The target was a BRO family protein from Clostridium, possibly a single domain of it.

Target sequence: MKNNLLTKMTEFEGQKVEIIIEENVLFELYSTGMALGYIKKNNIGKIYPQKDRIDKIIKNAEITPCVHGVHTYLTEDMLYDFMLESRTEKCKKFIN

Starting antibody Fv, numbered sequentially along each chain: VH: EVQLVESGGGLVQPGGSLRLSCAASGFTLIRYHMSWVRQAPGKGLEWVANIRPVFGLIYYLDSLKGRFTISRDNAKNSLYLQMNSLRAEDTAVYYCARPPLPKRPGPAPWGQGTLVTVSS VL: DIQMTQSPSSLSASVGDRVTITCRASQGNSQYLAWYQQKPGKAPKLLLYAASTLQSGVPSRFSGSGSGTDFTLTISSLQPEDFATYYCQQKYGLSLTFGQGTKVEIK

Modelled complex:
Amino acid sequence: MKNNLLTKMTEFEGQKVEIIIEENVLFELYSTGMALGYIKKNNIGKIYPQKDRIDKIIKNAEITPCVHGVHTYLTEDMLYDFMLESRTEKCKKFIN
Amino acid sequence: EVQLVESGGGLVQPGGSLRLSCAASGFTLIRYHMSWVRQAPGKGLEWVANIRPVFGLIYYLDSLKGRFTISRDNAKNSLYLQMNSLRAEDTAVYYCARPPLPKRPGPAPWGQGTLVTVSS
Amino acid sequence: DIQMTQSPSSLSASVGDRVTITCRASQGNSQYLAWYQQKPGKAPKLLLYAASTLQSGVPSRFSGSGSGTDFTLTISSLQPEDFATYYCQQKYGLSLTFGQGTKVEIK
Repeated sequence: MKNNLLTKMTEFEGQKVEIIIEENVLFELYSTGMALGYIKKNNIGKIYPQKDRIDKIIKNAEITPCVHGVHTYLTEDMLYDFMLESRTEKCKKFIN
Repeated sequence: EVQLVESGGGLVQPGGSLRLSCAASGFTLIRYHMSWVRQAPGKGLEWVANIRPVFGLIYYLDSLKGRFTISRDNAKNSLYLQMNSLRAEDTAVYYCARPPLPKRPGPAPWGQGTLVTVSS
Repeated sequence: DIQMTQSPSSLSASVGDRVTITCRASQGNSQYLAWYQQKPGKAPKLLLYAASTLQSGVPSRFSGSGSGTDFTLTISSLQPEDFATYYCQQKYGLSLTFGQGTKVEIK
């Protein structure tokens, strides 16, 4: 009953980010990682998250994400910690 | 020390426009929730607009949607409030504020305020 | 939409009194419930955040409690510098909302 799973999409610099708005805002982990520059492309140009690098940042920053069903989410505080650990050009705007 | 300094207030006619600025020092503005808060003479505090640090998710007080625009400029470490189609009821002191973050103890600064008067 | 209702709207008290101000939210988020003090002609000052956590530099006579939708600010022994207007404030989802304020006046 808590944690309504109605998802919405927002956009950051051309990349879609899945969010849930409850009492707090939650950001889906891998769409967030893609929006922050952790993307890879296959031969036909389809884009995917760099899951291994995103997961490594989670581990190094000691983040425990929220799990809802099969999806993993970051709170705003967790996203901030993720960005402090990240070194992509998109994330540098928030560090410097 | 962290500081917020507003500027750009003044006297403006109804239907006019005004742009408020808030210069931040001692911290990187785009890393924090930033807000514009107003207070009409003799009245309480009212949140006008908020911008979130990461993806810049924005909230406006419903009655102000379409007339006011919050924005920020990382290079100038500044927050802005563009106010259009001003009305007498927009007369207030406008504050720039950084609300507290529960997991990041530290200052929660407010600026000194800048007066906007909408009058013929 | 979230509504924040403070009680009382005003009160008169003497130095040394215990003062209690309540705030009721239509939907609560205690993690982001804050209390502010404002004196005439000045910007608001943060007293408490996360419902009960005292901001650095704020005297220990200020305390906060509550969860769910009901929150309380207490001043254990009112001092002359505490005569001011007090606001509760909450972040819920994308919105931030102030209560209407409580004016604390000298009796």

All structures and binding effects described here were predicted by computation, not measured.

## Design 1: heavy-chain L57A

With heavy-chain L57A, the binder may well bind the target far less avidly, going by the prediction. L57, in CDR-H2, had rested against target T10 and F27, and with alanine no binding pose could be modelled reliably. A methyl group was probably too short to cover these strand residues.

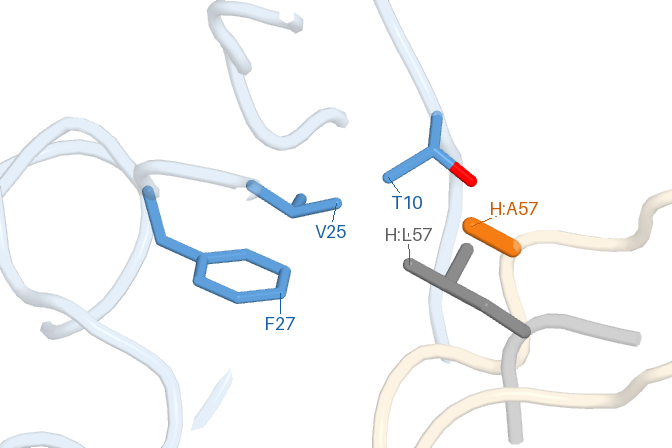
Heavy-chain L57A near target T10, V25 and F27, with the old side chain gray, the new one orange and target residues blue. Here and below, any dashes link polar atoms that lie close in one sampled model; the description keeps to bonds found in a majority of the models.

## Design 2: heavy-chain F55W, light-chain Y92D

There was reason to expect that heavy-chain F55W with light-chain Y92D made binding much weaker. F55 had filled a largely hydrophobic pocket formed by target F12, V17, F27, T32, A35, L36 and L79, while Y92 lay against target E23. The variant had no dependable pose. Tryptophan may have crowded the pocket, or aspartate may have repelled E23.

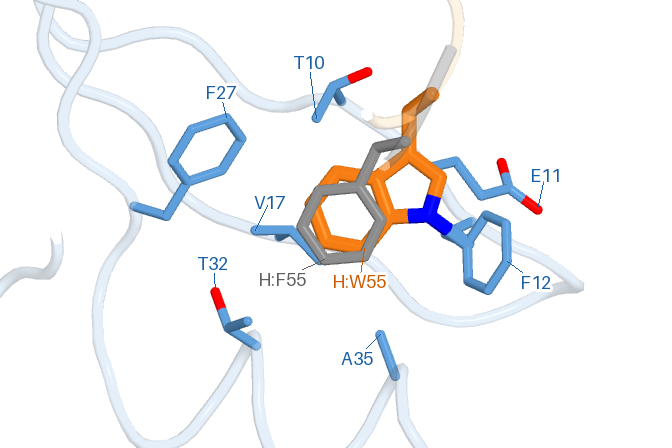
Heavy-chain F55W with target T10, E11, F12, V17, F27, T32 and A35.

## Design 3: light-chain K91N

Light-chain K91N vs. the running best: predicted to be much weaker. K91, in CDR-L3, had formed a salt bridge with target E76. Asparagine is shorter and uncharged, and the complex could no longer be placed with confidence, suggesting that this charge pair helped anchor it.

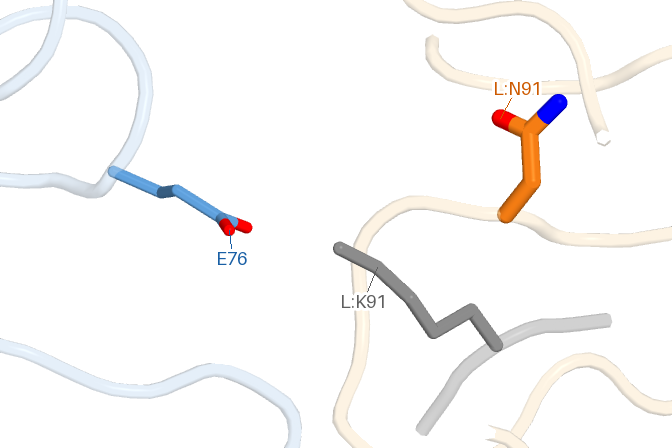
Light-chain K91N beside target E76.

## Design 4: light-chain G93S

With light-chain G93S, the modelled binder may well bind about as before. G93 had made a backbone-to-backbone hydrogen bond with target E23, whereas serine only grazed target I21 and E22. The pose shifted, and the heavy chain traded contacts with target F94, M83 and D77 for others with V25, E76 and Y80. These apparently balanced out, and glycine stayed.

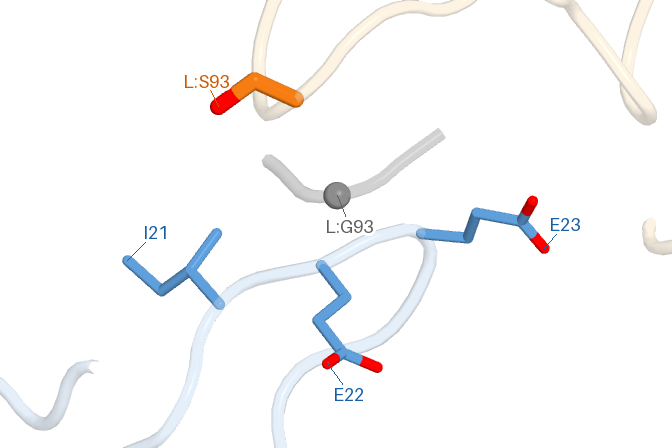
Light-chain G93S with target I21, E22 and E23.

## Design 5: heavy-chain Y32H

There was reason to expect that heavy-chain Y32H left binding essentially unchanged. Neither tyrosine nor histidine at this CDR-H1 position touched the target consistently, so there seemed little to gain or lose in this background. The substitution was not kept.

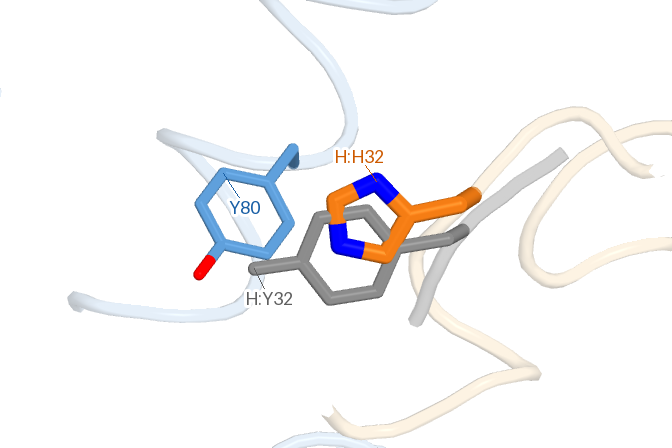
Heavy-chain Y32H near target Y80.

## Design 6: heavy-chain H33S, light-chain K91R

Heavy-chain H33S with light-chain K91R vs. the running best: predicted to be stronger. H33 had only brushed target E76, and serine made no lasting contact. R91 preserved the salt bridge to E76. Arginine's broad guanidinium group may have suited the carboxylate better, or serine may have freed space nearby, but the effects could not be separated. Both were carried forward.

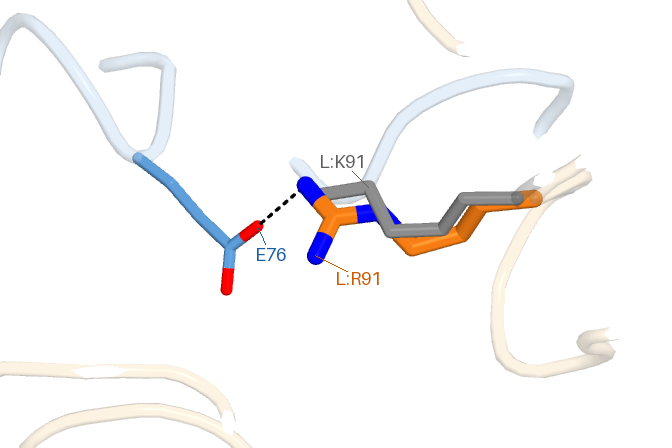
Light-chain K91R beside target E76.

## Design 7: heavy-chain Y32K, light-chain G93F

With heavy-chain Y32K and light-chain G93F, the binder may well bind far less avidly, according to the model. Y32 had skimmed target Y80, and lysine found no steady partner. G93 had been hydrogen bonded to the backbone of target E22 and E23, while phenylalanine leaned on target L6 and I21 instead.

The pose moved, and heavy-chain R31 left target F94 for salt bridges with D77 and D81. The bulky ring may have pushed the backbones apart, though the lysine could also have contributed.

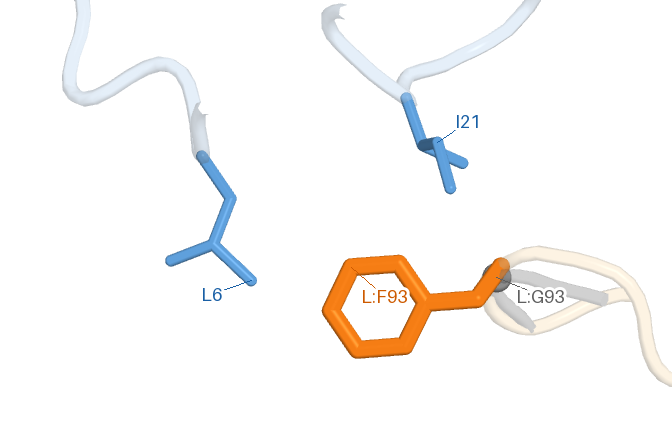
Light-chain G93F with target L6 and I21, the old binder laid onto the new pose.

## Design 8: heavy-chain R31S, light-chain R91H

There was reason to expect that heavy-chain R31S with light-chain R91H weakened binding greatly. R31 had lain against target F94 and I95 and hydrogen bonded to their backbone, but serine kept only the bond to F94. Histidine, shorter than arginine and mostly neutral, lost the salt bridge to target E76. That echoed K91N, although either substitution could have been costly.

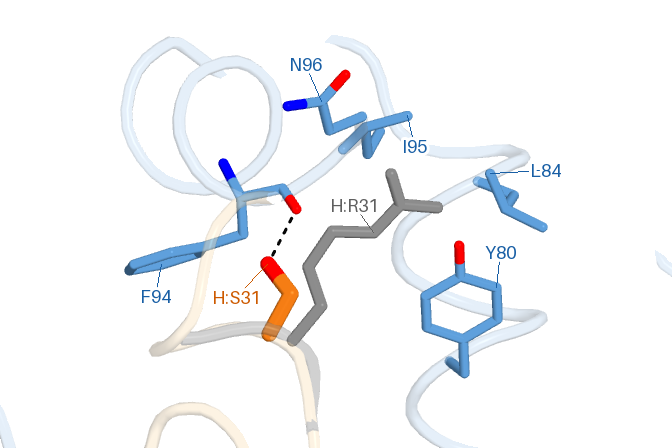
Heavy-chain R31S with target Y80, L84, F94, I95 and N96.

## Design 9: heavy-chain P53M

Heavy-chain P53M vs. the running best: stronger in the prediction. Proline had hardly reached target E76, while methionine settled against E76, L79 and Y80. Its long, flexible, nonpolar side chain probably filled unused space along this helix.

Heavy-chain Y32 also gained packing and a hydrogen bond with target Y80, and heavy-chain T28 bonded to target N96. This design became the running best.

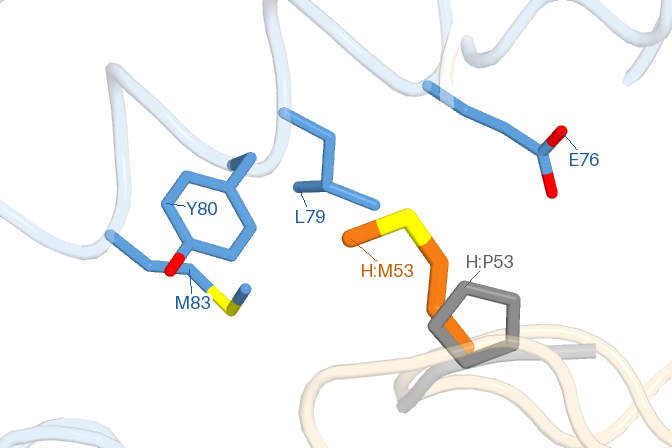
Heavy-chain P53M with target E76, L79, Y80 and M83.

## Design 10: light-chain Q31E

With light-chain Q31E, the modelled binder may well bind just as before. Glutamate turned a glancing contact with target N24 into a hydrogen bond. However, heavy-chain L101 came away from target Y80, and heavy-chain K103 lost its backbone hydrogen bond to target D77. The gain and losses may have cancelled, and Q31 was retained.

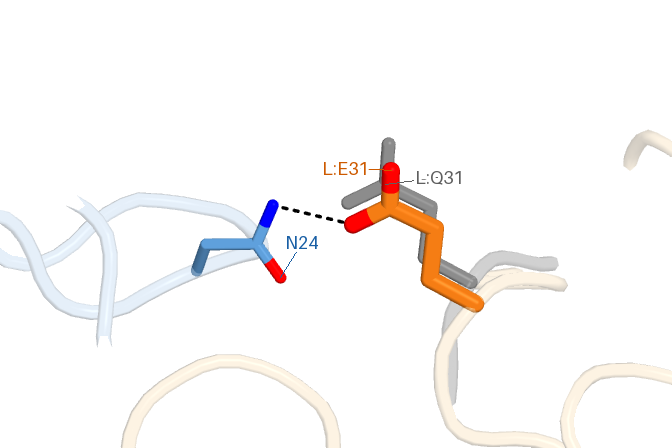
Light-chain Q31E beside target N24.

## Design 11: light-chain G93L

There was reason to expect that light-chain G93L made binding much weaker. Glycine had held the backbone of target E22 and E23, and leucine left no trustworthy pose. This time a bulky residue at position 93 was the only change, supporting the inference that the close approach of the two loops left little room for a side chain.

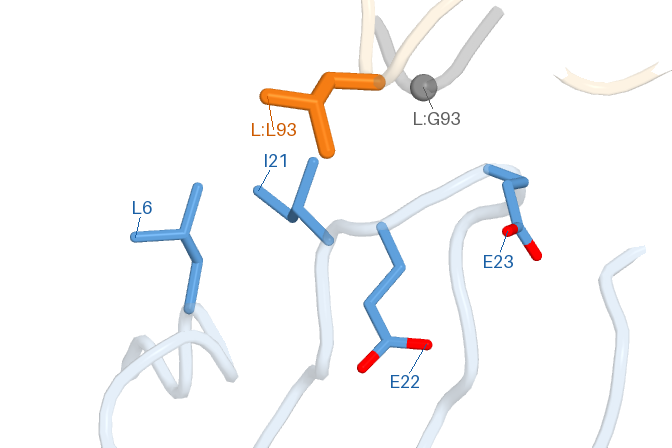
Light-chain G93L with target L6, I21, E22 and E23.

## Design 12: light-chain Y92F and L94R

Light-chain Y92F with L94R vs. the running best: computed to be far weaker. Y92 had rested on target E23 and L94 on target I21, and the variant's pose was too uncertain to interpret. Putting a charge against isoleucine seemed a harsher change than removing a hydroxyl, but neither was tested alone.

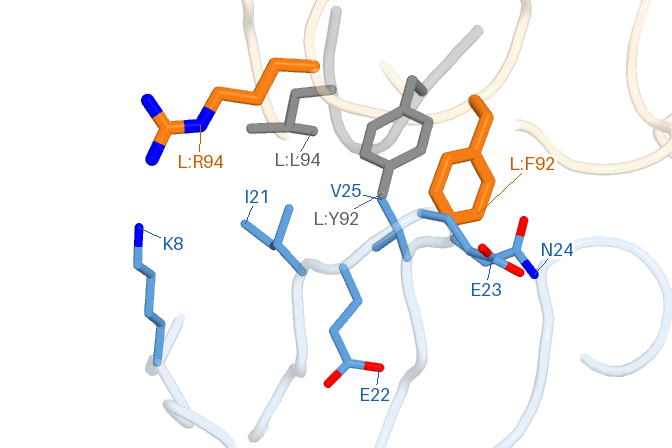
Light-chain L94R and Y92F with target K8, I21, E22, E23, N24 and V25, the variant laid onto the earlier design's pose.

## Design 13: heavy-chain Y32H

With heavy-chain Y32H in this background, the binder may well bind less avidly, as modelled. Since P53M, Y32 had been touching and hydrogen bonding to target Y80, and histidine did neither. Heavy-chain T28 and I30 also lost hold of target N96 and F94, respectively, despite some new contacts elsewhere. A substitution that was neutral in design 5 now had a cost, probably because the tyrosine had acquired a role.

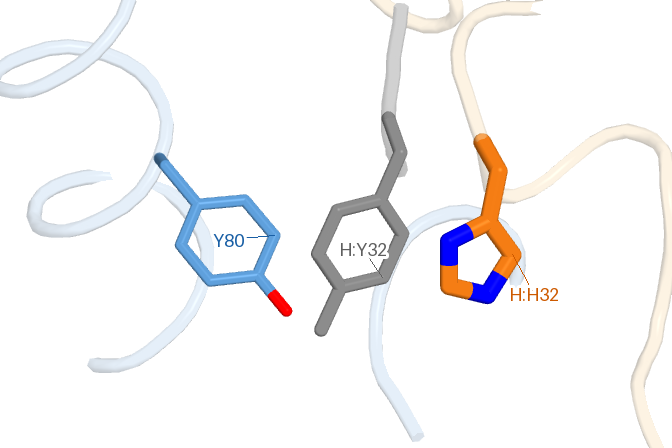
Heavy-chain Y32H near target Y80.

## Design 14: heavy-chain Y32V and F55W

There was reason to expect that heavy-chain Y32V with F55W weakened binding greatly. Valine gave up the tyrosine's interactions with target Y80. Tryptophan still met target F12, V17, L36 and L79 but missed F27 and T32, suggesting that the larger ring sat differently in the pocket. Heavy-chain R31 also parted from target F94. Both designs containing F55W fared badly, though each carried a second substitution.

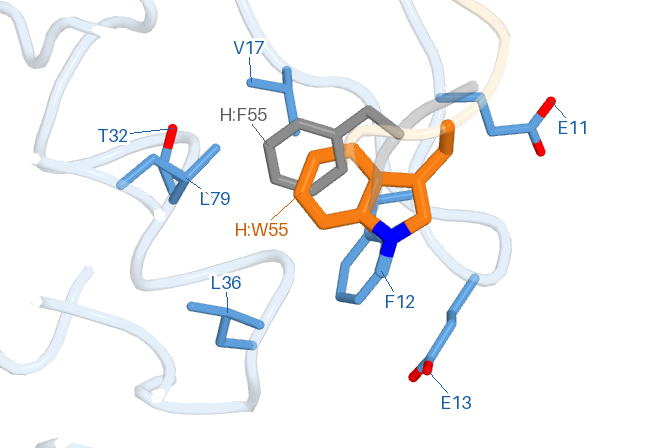
Heavy-chain F55W with target E11, F12, E13, V17, T32, L36 and L79.

## Design 15: heavy-chain L101R

Heavy-chain L101R vs. the running best: predicted to be weaker. At this CDR-H3 position, arginine lay against target Y80 as leucine had, but formed no salt bridge with nearby target E76 or D77. Heavy-chain T28, I30 and R31 also lost interactions with the target. An unpaired charge may have unsettled this region, though the local contacts did not clearly explain the result.

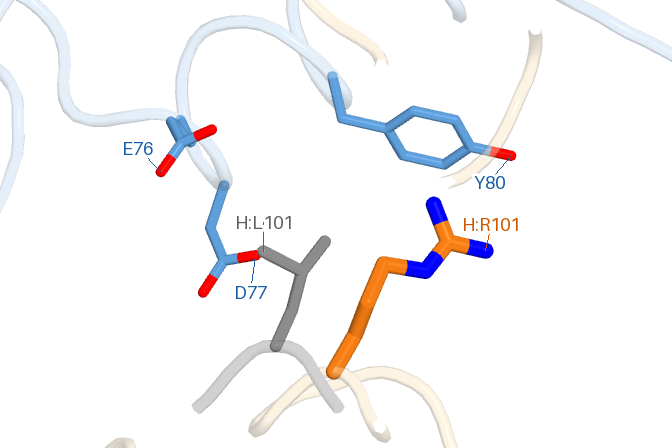
Heavy-chain L101R with target E76, D77 and Y80.

## Design 16: heavy-chain R52Q

With heavy-chain R52Q, the binder may well bind more avidly, by the prediction. R52 had formed a salt bridge with target E76. Glutamine replaced it with a hydrogen bond and also nestled against target F27. Heavy-chain L101 gained contact with E76, while heavy-chain P102 left target D77.

With light-chain R91 already pairing with E76, a smaller neutral partner may have fitted better than a second arginine. R52Q joined the running best.

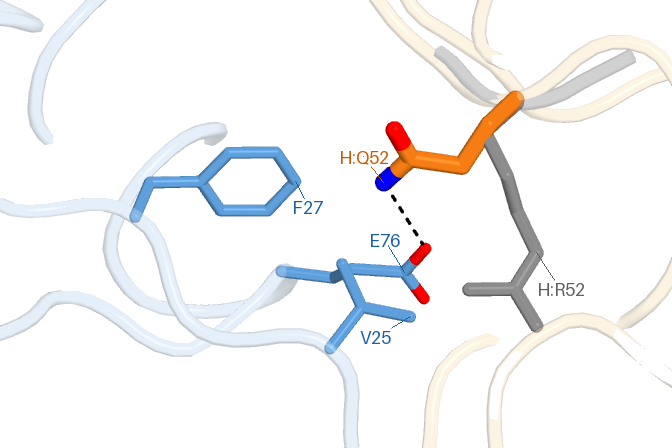
Heavy-chain R52Q with target V25, F27 and E76.

## Design 17: heavy-chain T28R

There was reason to expect that heavy-chain T28R made binding neither stronger nor weaker. Threonine had by then only fleeting contact with target K93 and F94. Arginine stretched along target F94 and N96 and hydrogen bonded to the N96 backbone, while heavy-chain F55 lost touch with target A35. Extra contacts at the target's possibly mobile end seemed to be worth little, and T28 stayed.

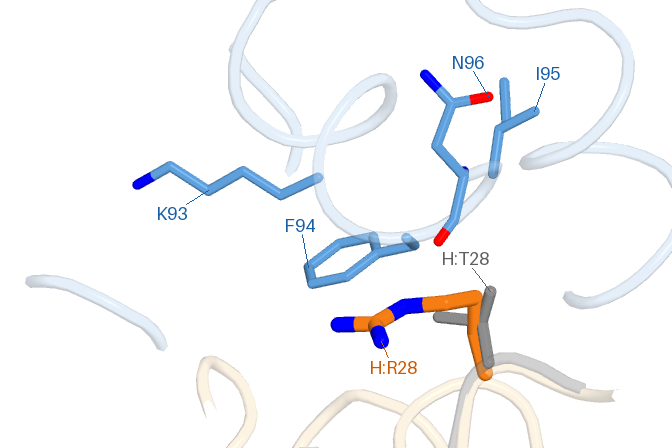
Heavy-chain T28R with target K93, F94, I95 and N96.

## Design 18: light-chain Y32K and G93I

Light-chain Y32K with G93I vs. the running best: much weaker in the prediction. Light-chain Y32 had hydrogen bonded to target E76, but lysine bonded to target N24 instead. Isoleucine pressed against target I21 and E22, keeping the backbone bond to E23 but losing the one to E22. Light-chain N29 also lost its hydrogen bonds to E23 and N24. This fitted the trouble with bulk at position 93, although the lost bond to E76 may have mattered too.

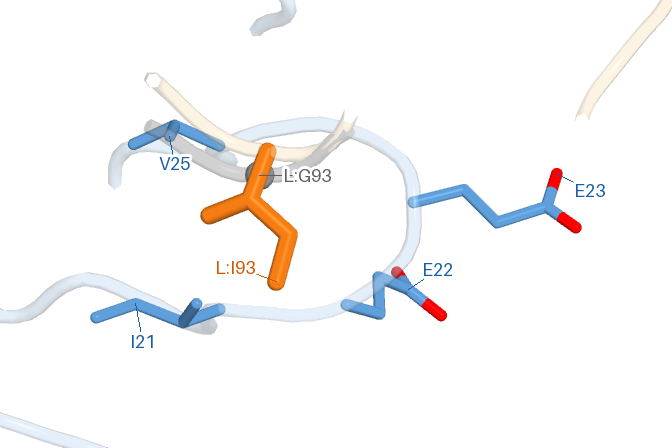
Light-chain G93I with target I21, E22, E23 and V25.

## What the predictions favored

The best overall was design 16, carrying heavy-chain H33S, R52Q and P53M and light-chain K91R. It had a confidently modelled interface and was predicted to bind far more strongly than the starting antibody.

Final sequence: VH: EVQLVESGGGLVQPGGSLRLSCAASGFTLIRYSMSWVRQAPGKGLEWVANIQMVFGLIYYLDSLKGRFTISRDNAKNSLYLQMNSLRAEDTAVYYCARPPLPKRPGPAPWGQGTLVTVSS VL: DIQMTQSPSSLSASVGDRVTITCRASQGNSQYLAWYQQKPGKAPKLLLYAASTLQSGVPSRFSGSGSGTDFTLTISSLQPEDFATYYCQQRYGLSLTFGQGTKVEIK

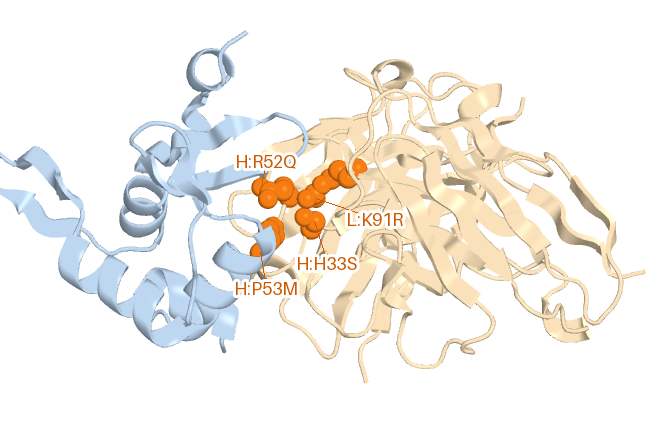
The whole final complex, with the target pale blue, the binder pale orange and side chains that differ from the start as orange spheres.

On the target's hydrophobic face, the predictions favored nonpolar side chains of the right size in CDR-H2. Heavy-chain F55 filled the pocket around target F12, F27 and L79, with V54 beside it, L57 covering target T10 and I19, and M53 reaching target L79 and Y80. Once M53 was present, heavy-chain Y32 and L101 were preferred against Y80. Heavy-chain R31 held the target's end at F94 and I95.

Target E76 was best served by one long cation, at light-chain 91, supported by neutral hydrogen bonds from heavy-chain Q52 and light-chain Y32. Heavy-chain R104 paired with target D77 and D81, though it was never varied. At the target's E22–N24 loop, the models favored close backbone pairing through light-chain G93, flanked by aromatic Y92 and hydrophobic L94.

The predictions argued against bulk at light-chain 93, a short neutral residue at light-chain 91, and alanine at heavy-chain 57, histidine at heavy-chain 32 alongside M53, or arginine at heavy-chain 101. Tryptophan at heavy-chain 55 and arginine at light-chain 94 also looked unfavorable, on evidence from paired substitutions only. Adding polar contacts at the rim brought no predicted gain.